# Editing a nanobody against Anaplasma thioredoxin

The target, thioredoxin from Anaplasma: MAHVTEIGDSDFADKVERKSGIVVVDFWAPWCGPCVAFAPQLDKIAERYSGKIDVYKLNVQDHQETPIKFGVSAVPTLIVFKNGVESARIVGVNLQQLLSAIDGAIGSQN

The starting binder, a 114-residue nanobody: DVQLQESGGGLVQAGGSLRLSCAASGSLLGFYAVGWWRQAPGKEREFVARIIGGTTTDLADSVKGRFTISIDSAENTLALQMNRLKPEDTAVYYCFARLFRQYWGQGTQVTVSS

Computed backbone of the complex, before any changes:
């Protein structure tokens, strides 16, 4: 079962900021209907790009330091990191925009 | 960034009704709290109504039974239906949205004449 791994404020730097390659983080909350509805699609993305990217989710209800640091204004917000640096940001649910951002990040690595 | 725009204010006679709307640049369901505050001349801004987590409504005692708050998710608008208006409801009404940082609209004037 390919559920996306949860991360938090304590391990974000290790898993995302000091990580080479492409990492996608889904900032979400359990009270956010669109976030919950999107979760199965994110699981499919993690499976589709297995071995090419890492995918995490961060519950902003439980972990507030990181979303504040990155200026997350609403949920869901998905941020694509390339070599620890923000490469793209998708605010709200937009599957095509997310896939384009992921494919773009992979393509620019060669 | 988050943009909020109120509409629907105006002049109405006491006992009348008015419906305020707030349009947002992002999904209203993506904020922990959305709602309305108001400020009458010479007074502090005061709470009117809010929706928490997209489902839980909270209204100030002074407007309970008269005002209704709702989200139209299809139009992505926050509404305040104001019935049985009183002169003391006269104020500038501000839409707000919050996840961490609070965002405010520019305000819309409601004037209730006796």
């Amino acid at each position: 079962m390919a559920h996306v791994t949860e991360i938090g404020d304590s391990d974000f730097a290790d898993k995302v900021e000091r990580k080479s390659g492409i990492v996608v983080v889904d900032f979400w909350a359990p009270w956010c209907g669109p976030c919950v509805a999107f979760a199965p699609q994110l699981d499919k993305i993690a499976e589709r790009y297995s071995g090419k990217i890492d995918v995490y989710k961060l519950n902003v209800q439980d972990h507030q330091e990181t979303p504040i640091k990155f200026g997350v204004s609403a949920v869901p917000t998905l941020i694509v990191f390339k070599n620890g640096v923000e490469s793209a940001r998708i605010v709200g649910v937009n599957l095509q925009q997310l896939l384009s951002a992921i494919d773009g990040a992979i393509g620019s690595q060669n | 960034d988050v943009q909020l725009q109120e509409s629907g204010g105006g002049l109405v006679q006491a006992g009348g009704s008015l419906r305020l709307s707030c349009a947002a640049s992002g999904s209203l369901l993506g904020f922990y709290a959305v709602g309305w505050w108001r400020q009458a001349p010479g007074k502090e801004r005061e709470f009117v109504a809010r929706i928490i987590g997209g489902t839980t409504t909270d209204l100030a005692d002074s407007v309970k039974g008269r005002f209704t708050i709702s989200i139209d998710s299809a139009e992505n608008t926050l509404a305040l239906q104001m019935n049985r208006l009183k002169p003391e409801d006269t104020a500038v009404y501000y839409c707000f949205a919050r996840l961490f940082r609070q965002y405010w609209g520019q305000g819309t004037q409601v004037t209730v004449s006796s």

The site is largely nonpolar. The target's loops supply W31, V60, S73, A74 and V75, and its helices supply P34, Q64, P67 and I68. Residues are numbered sequentially along each chain, not by an antibody scheme.

Every structure and effect on binding here is a computed estimate, presumably reasonable but never measured. Each step edits the best design so far, called the template, and is compared with it. Edits always refer to the binder.

## The binding loops around the target's W31

Step 1. In the binder's CDR1 loop, G30 makes a backbone-to-backbone hydrogen bond with the target's V75, and Y32 rests on the target's W31. Does G30Y/Y32H make this a better binder?

Prediction: No, a far worse one. The model cannot place it with confidence, so there are no contacts to show which edit is responsible. The template stays.

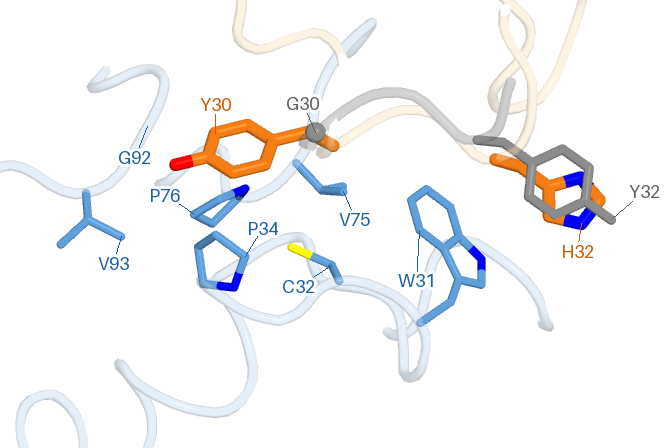
G30Y/Y32H near the target's W31, P34 and V75, with old side chains gray, new ones orange and target residues blue. Dashes in these pictures mark polar contacts in a single prediction; the text follows the consensus of the predictions, so the two can differ.

Step 2. In CDR3, L99 lies against the target's W31, S73 and A74, while F100 covers its V60, Q64, P67 and I68. Is L99S/F100D harmful or helpful?

Prediction: Very harmful, apparently, with no reliable pose. A small hydroxyl side chain and a carboxylate are probably poor replacements for two greasy groups on a mostly nonpolar surface.

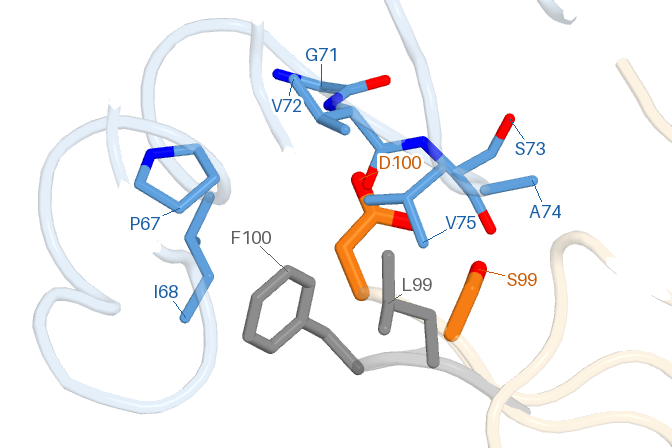
L99S/F100D near the target's P67, I68, S73 and A74.

Step 3. The template still has G30 bonded to the target's V75 and Y32 on its W31. Can you tell whether G30V/Y32R compromises binding?

Prediction: Yes, severely, and the pose becomes uncertain. Valine's branching may strain the backbone, or flexible, charged arginine may replace a ring poorly.

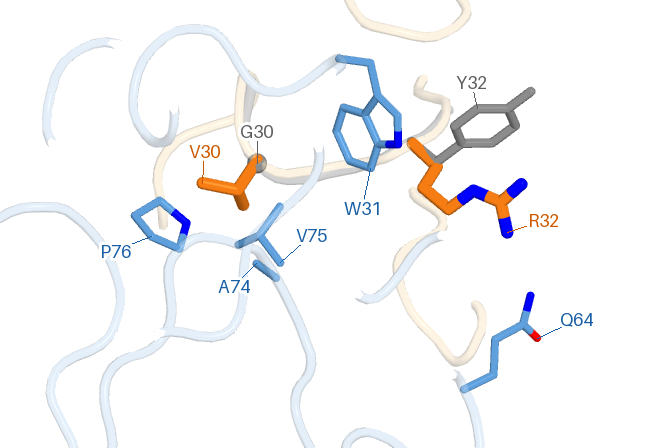
G30V/Y32R near the target's W31, A74 and V75.

Step 4. Y32T shrinks the side chain on the target's W31, and F100Y adds a hydroxyl to the ring beside its V60 and P67. Does Y32T/F100Y improve the binder?

Prediction: No, it makes it much worse, without a dependable pose. Threonine may offer too little surface, and burying a hydroxyl without a partner would be costly.

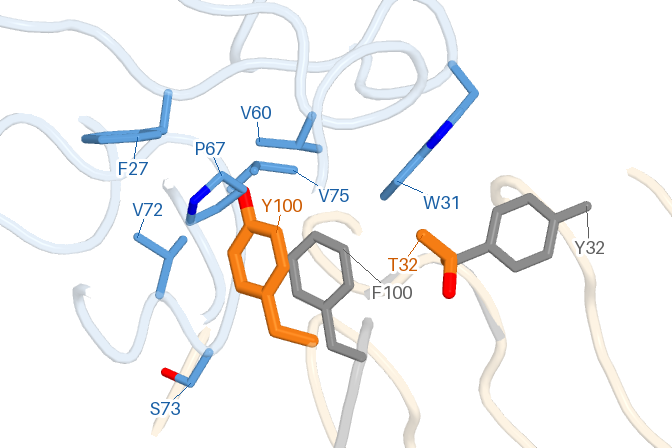
Y32T/F100Y near the target's W31, V60 and P67.

Step 5. Besides Y32 on the target's W31, the binder has Y103 in CDR3, grazing the target's S73. Is Y32V/Y103W harmful or helpful?

Prediction: Strongly harmful, it seems, and no convincing complex forms. Position 32 may need a ring, though the bulkier tryptophan at 103 could also be at fault.

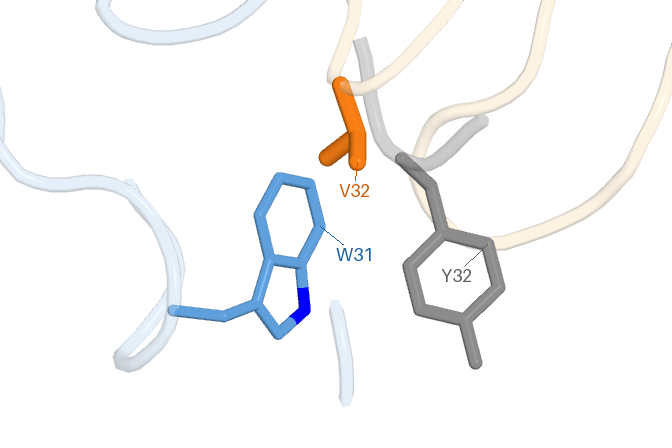
Y32V beside the target's W31.

Step 6. In CDR1, F31 sits on the target's A74, next to Y32 on the target's W31. Would you say F31Y/Y32H compromises binding?

Prediction: It doesn't; it strengthens it, and this design becomes the template. The binder's Y31 and H32 keep the same partners, so the contacts do not explain the gain. Both edits preserve an aromatic ring, which may be why they fit, but neither can be credited alone.

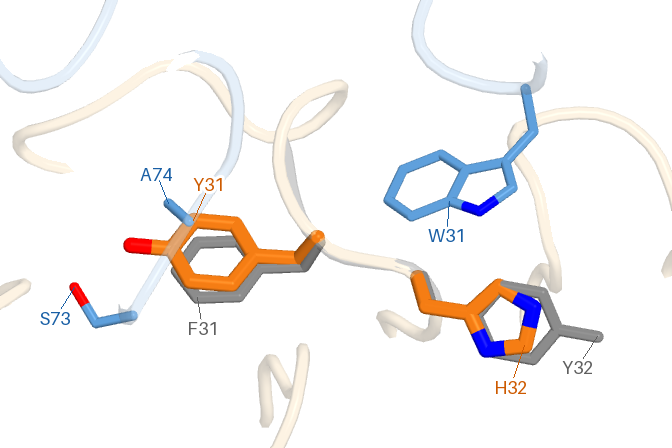
F31Y/Y32H beside the target's W31, S73 and A74.

## CDR3 and the patch around the target's P67

Step 7. The binder's H32 and L99 both touch the target's W31, and L99 also meets its S73 and A74. Does H32Y/L99F make a better binder?

Prediction: No, a far worse one, with no trustworthy placement. The starting design accommodates tyrosine at 32, so suspicion falls on phenylalanine crowding position 99, though that edit is not isolated.

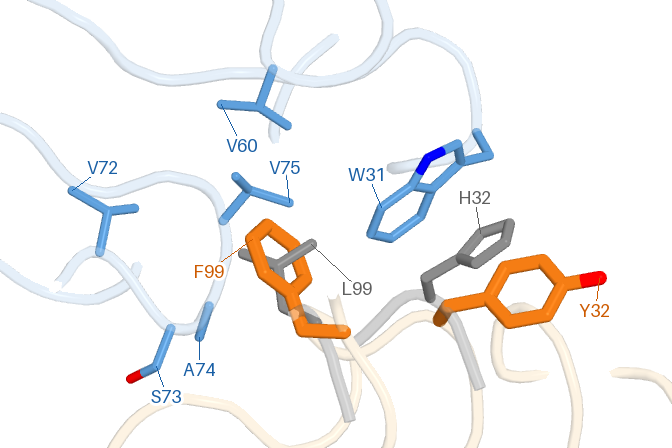
H32Y/L99F near the target's W31, S73 and A74.

Step 8. L99 lies on the target's W31, S73 and A74, and in this template F100 touches its Q64, P67 and I68. Is L99I/F100W harmful or helpful?

Prediction: Very harmful, apparently; the model finds no firm pose. Both replacements are hydrophobic, so shape probably matters too. Isoleucine branches closer to the backbone than leucine, and tryptophan needs more room than phenylalanine.

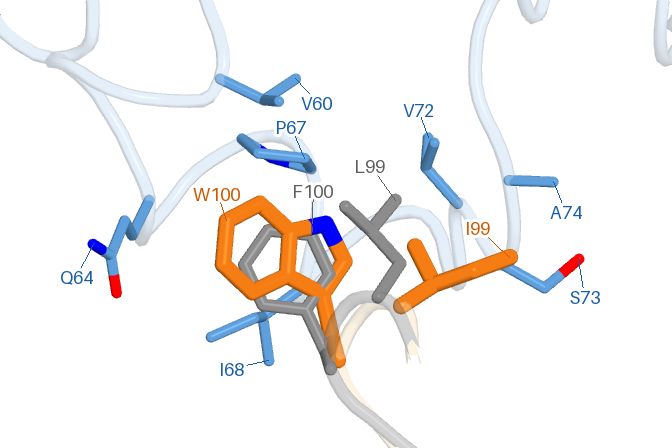
L99I/F100W near the target's Q64, P67, I68 and A74.

Step 9. S27 in CDR1 just brushes the target's P34, while F100 leans on its Q64, P67 and I68. Does S27V/F100V compromise binding?

Prediction: Yes, badly, leaving the pose in doubt. Since S27 has so little contact, the likelier cause is that valine cannot span the patch phenylalanine covers.

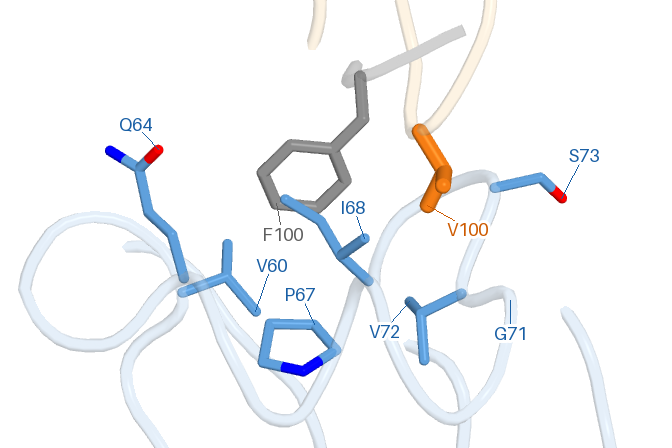
F100V near the target's Q64, P67 and I68.

Step 10. The binder's Y31 rests on the target's A74, and its CDR1 neighbor A33 has no consistent target contact. Does Y31R/A33E give a better binder?

Prediction: No, a much worse one that cannot be placed reliably. The pair removes a ring and brings two charges to a site with little to offset them, which may explain the loss.

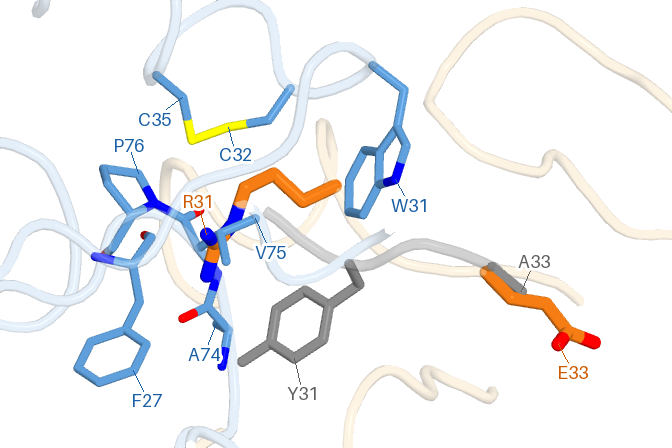
Y31R/A33E near the target's W31, A74 and V75.

Step 11. L29 in CDR1 touches the target's P34, and F100 still meets its Q64, P67 and I68. Is L29M/F100P harmful or helpful?

Prediction: Decidedly harmful, apparently, with no settled pose. Methionine is a mild substitute for leucine. Proline is the stronger suspect, since it removes the aromatic ring and constrains the CDR3 backbone.

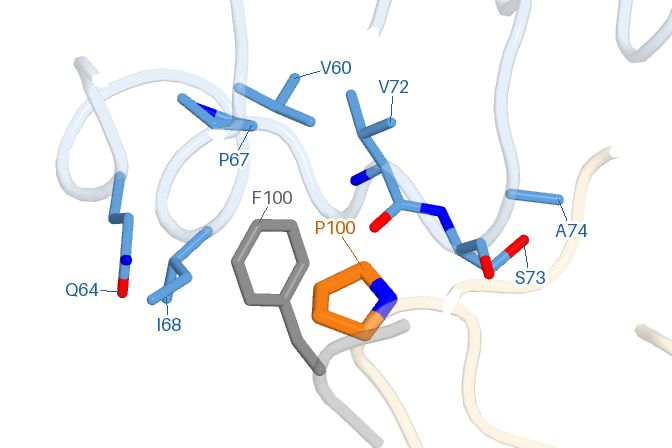
F100P near the target's Q64, P67 and I68.

## Along the target's loop from S73 to P76

Step 12. G30 holds the target's V75 through its backbone alone, and T55 in CDR2 has no lasting target contact. Can you tell whether G30Y/T55S compromises binding?

Prediction: It doesn't; it strengthens it, and both edits enter the template. Y30 keeps the backbone bond, packs against the target's P34, V75, P76 and G92, and adds a hydrogen bond to the backbone of the target's V93. S55 stays clear of the target.

The tyrosine plausibly drives the gain by filling space that glycine leaves empty, although it is not tested alone. Y30 and H32 also appear together in step 1, with a far poorer prediction. That design has F31 and T55 instead of Y31 and S55, so the value of an edit evidently depends on its surroundings.

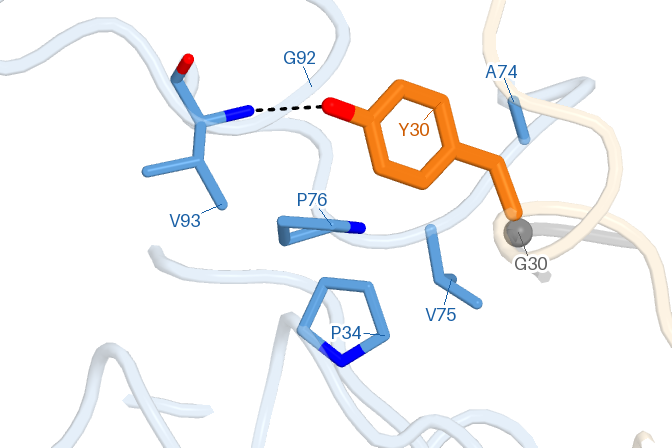
G30Y among the target's P34, V75, P76, G92 and V93.

Step 13. In this template, F100 covers the target's V60, Q64, P67 and I68, and Y103 both packs against and hydrogen-bonds to its S73. Does F100L/Y103Q make this a better binder?

Prediction: No, a worse one. L100 keeps Q64 and P67 but loses V60 and I68, and Q103 only skims S73. The binder's D1 gains a backbone hydrogen bond to the target's S73, and L99 reaches the target's V75, but these apparently cannot make up for two lost rings.

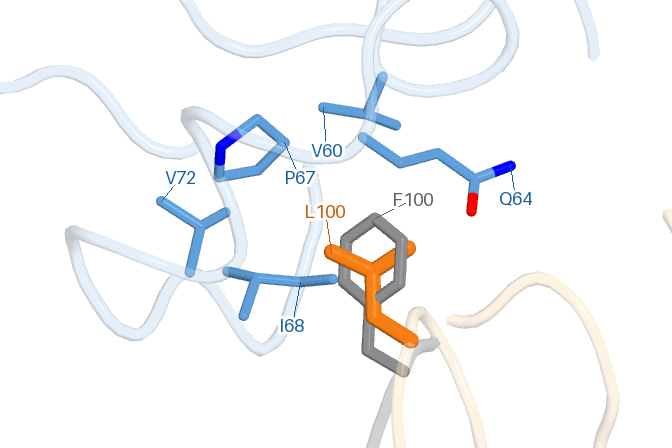
F100L beside the target's V60, Q64, P67 and I68.

Step 14. The binder's Y30 lies among the target's P34, V75, P76 and G92, hydrogen-bonded to V75 and V93, while its Y31 covers the target's A74. Is Y30I/Y31D harmful or helpful?

Prediction: Very harmful, it appears, and no credible pose remains. Isoleucine lacks tyrosine's reach and hydroxyl, and aspartate probably suits the methyl group of A74 poorly.

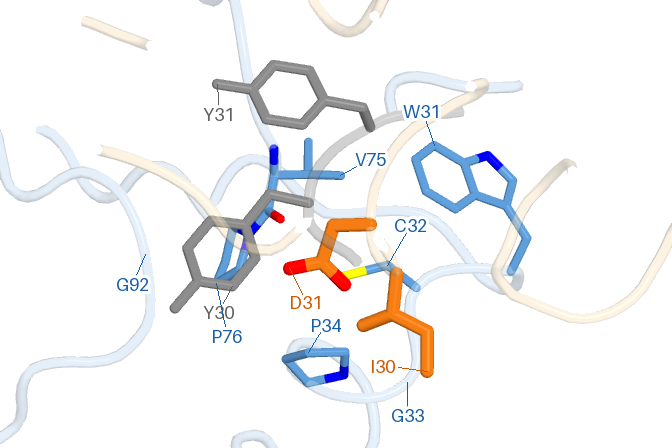
Y30I/Y31D near the target's P34, V75, P76 and G92.

Step 15. G53 in CDR2 makes only glancing contact with the target's W31, and Y103 has its packing and hydrogen bond with the target's S73. Would you say G53A/Y103F compromises binding?

Prediction: It doesn't; it strengthens it, and this design becomes the template. A53 now packs against the target's W31, perhaps closing a small gap with its methyl group. F103 stays on S73 without the hydrogen bond, which suggests the bond is dispensable. The two contributions cannot be separated.

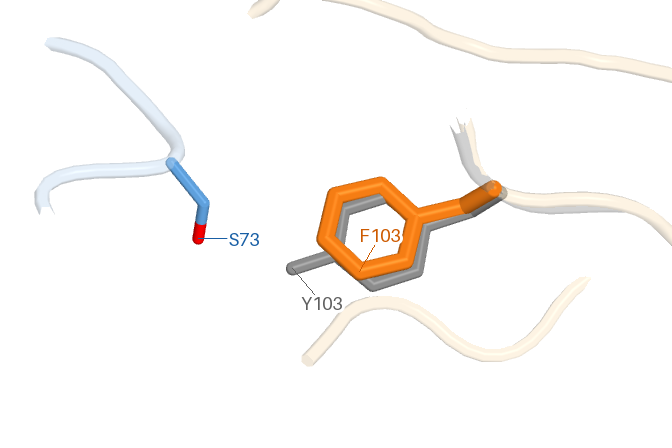
Y103F beside the target's S73.

## Side chains facing the target's W31 and A74

Step 16. Y30 now touches the target's A74 as well as P34, V75, P76 and G92, and retains both hydrogen bonds. H32 sits on the target's W31. Does Y30H/H32L improve the binder?

Prediction: No, it leaves it far worse, with an unresolved pose. Histidine may be too short to reach the target's V93, and leucine removes the ring at 32.

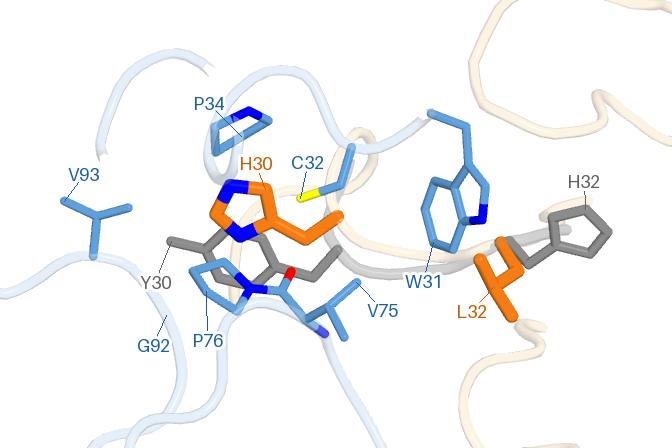
Y30H/H32L near the target's W31, P34, V75 and V93.

Step 17. The binder's Y31 is on the target's A74, and F100 spans the target's V60, Q64, P67 and I68. Is Y31R/F100M harmful or helpful?

Prediction: Strongly harmful, apparently, with no secure placement. Two flat, rigid side chains become flexible ones, which probably pack less snugly.

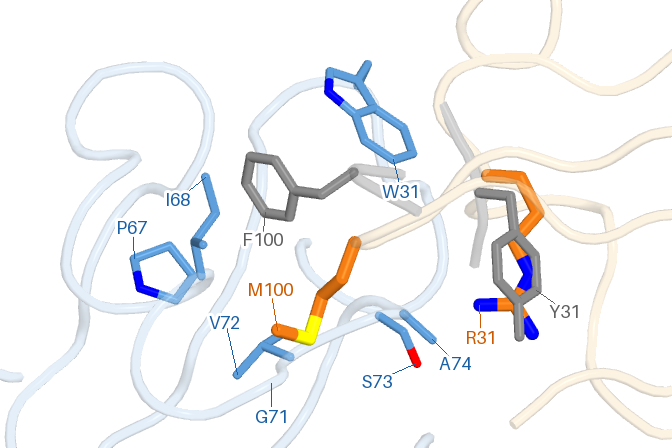
Y31R/F100M near the target's P67, I68 and A74.

Step 18. A53 touches the target's W31, and F100 occupies its usual patch around the target's P67. Does A53R/F100A compromise binding?

Prediction: Yes, heavily, and the model loses confidence in the pose. Arginine may not fit where a methyl group does, and alanine would leave most of F100's patch bare.

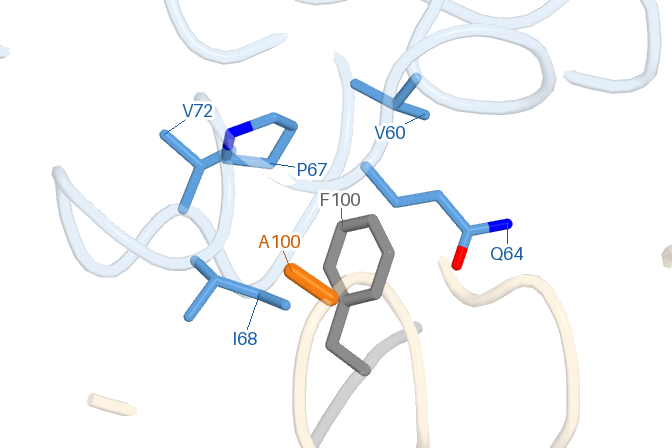
F100A beside the target's V60, Q64, P67 and I68.

Step 19. The binder's Y31 contacts the target's A74, and F103 contacts the target's S73. Does Y31W/F103N make a better binder?

Prediction: No, a far worse one, though it still has a pose. The binder's new tryptophan touches both S73 and A74, while N103 has no stable contact. Losing the ring at 103 may outweigh the added contact, or tryptophan may itself fit poorly.

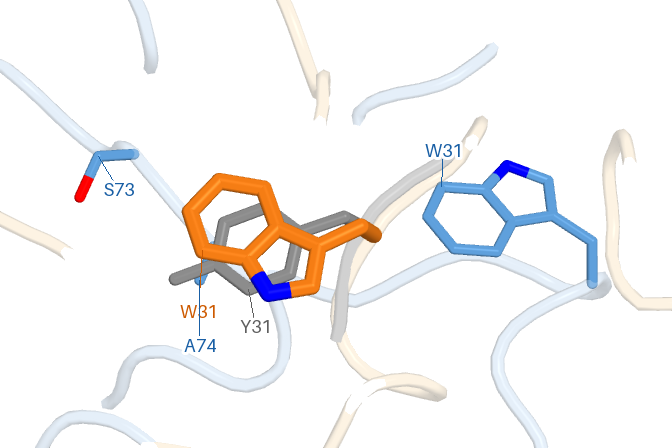
Y31W beside the target's W31, S73 and A74.

## The whole interface

The best design is the template from step 15, carrying G30Y/F31Y/Y32H/G53A/T55S/Y103F. It is predicted to bind far better than the start, with a confidently modelled interface.

Its sequence: DVQLQESGGGLVQAGGSLRLSCAASGSLLYYHAVGWWRQAPGKEREFVARIIAGSTTDLADSVKGRFTISIDSAENTLALQMNRLKPEDTAVYYCFARLFRQFWGQGTQVTVSS

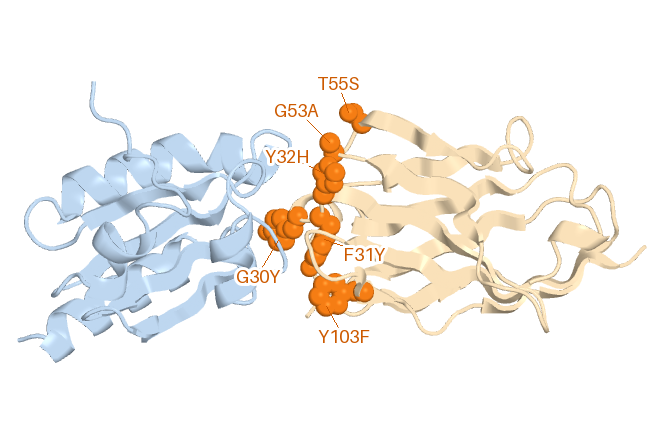
The final complex, with the target pale blue, the binder pale orange and side chains that differ from the start as orange spheres.

The predictions favor a binder that covers this site with closely fitted rings and nonpolar groups, though paired edits make each preference an inference. In CDR1, they favor L29 on the target's P34, tyrosine at 31 on its A74, and histidine at 32 on its W31. In that setting, tyrosine at 30 packs widely and forms hydrogen bonds with the backbones of the target's V75 and V93. In CDR2, a small alanine at 53 adds contact with the target's W31.

In CDR3, they favor leucine at 99 against the target's W31, V72, S73 and A74, phenylalanine at 100 across its V60, Q64, P67 and I68, and phenylalanine at 103 on its S73. Every variant that replaces L99 or F100 is predicted to be worse, even with similar chemistry. The predictions also argue against adding charges to these loops, or trading the rings at binder positions 30, 31, 32 and 103 for nonaromatic side chains.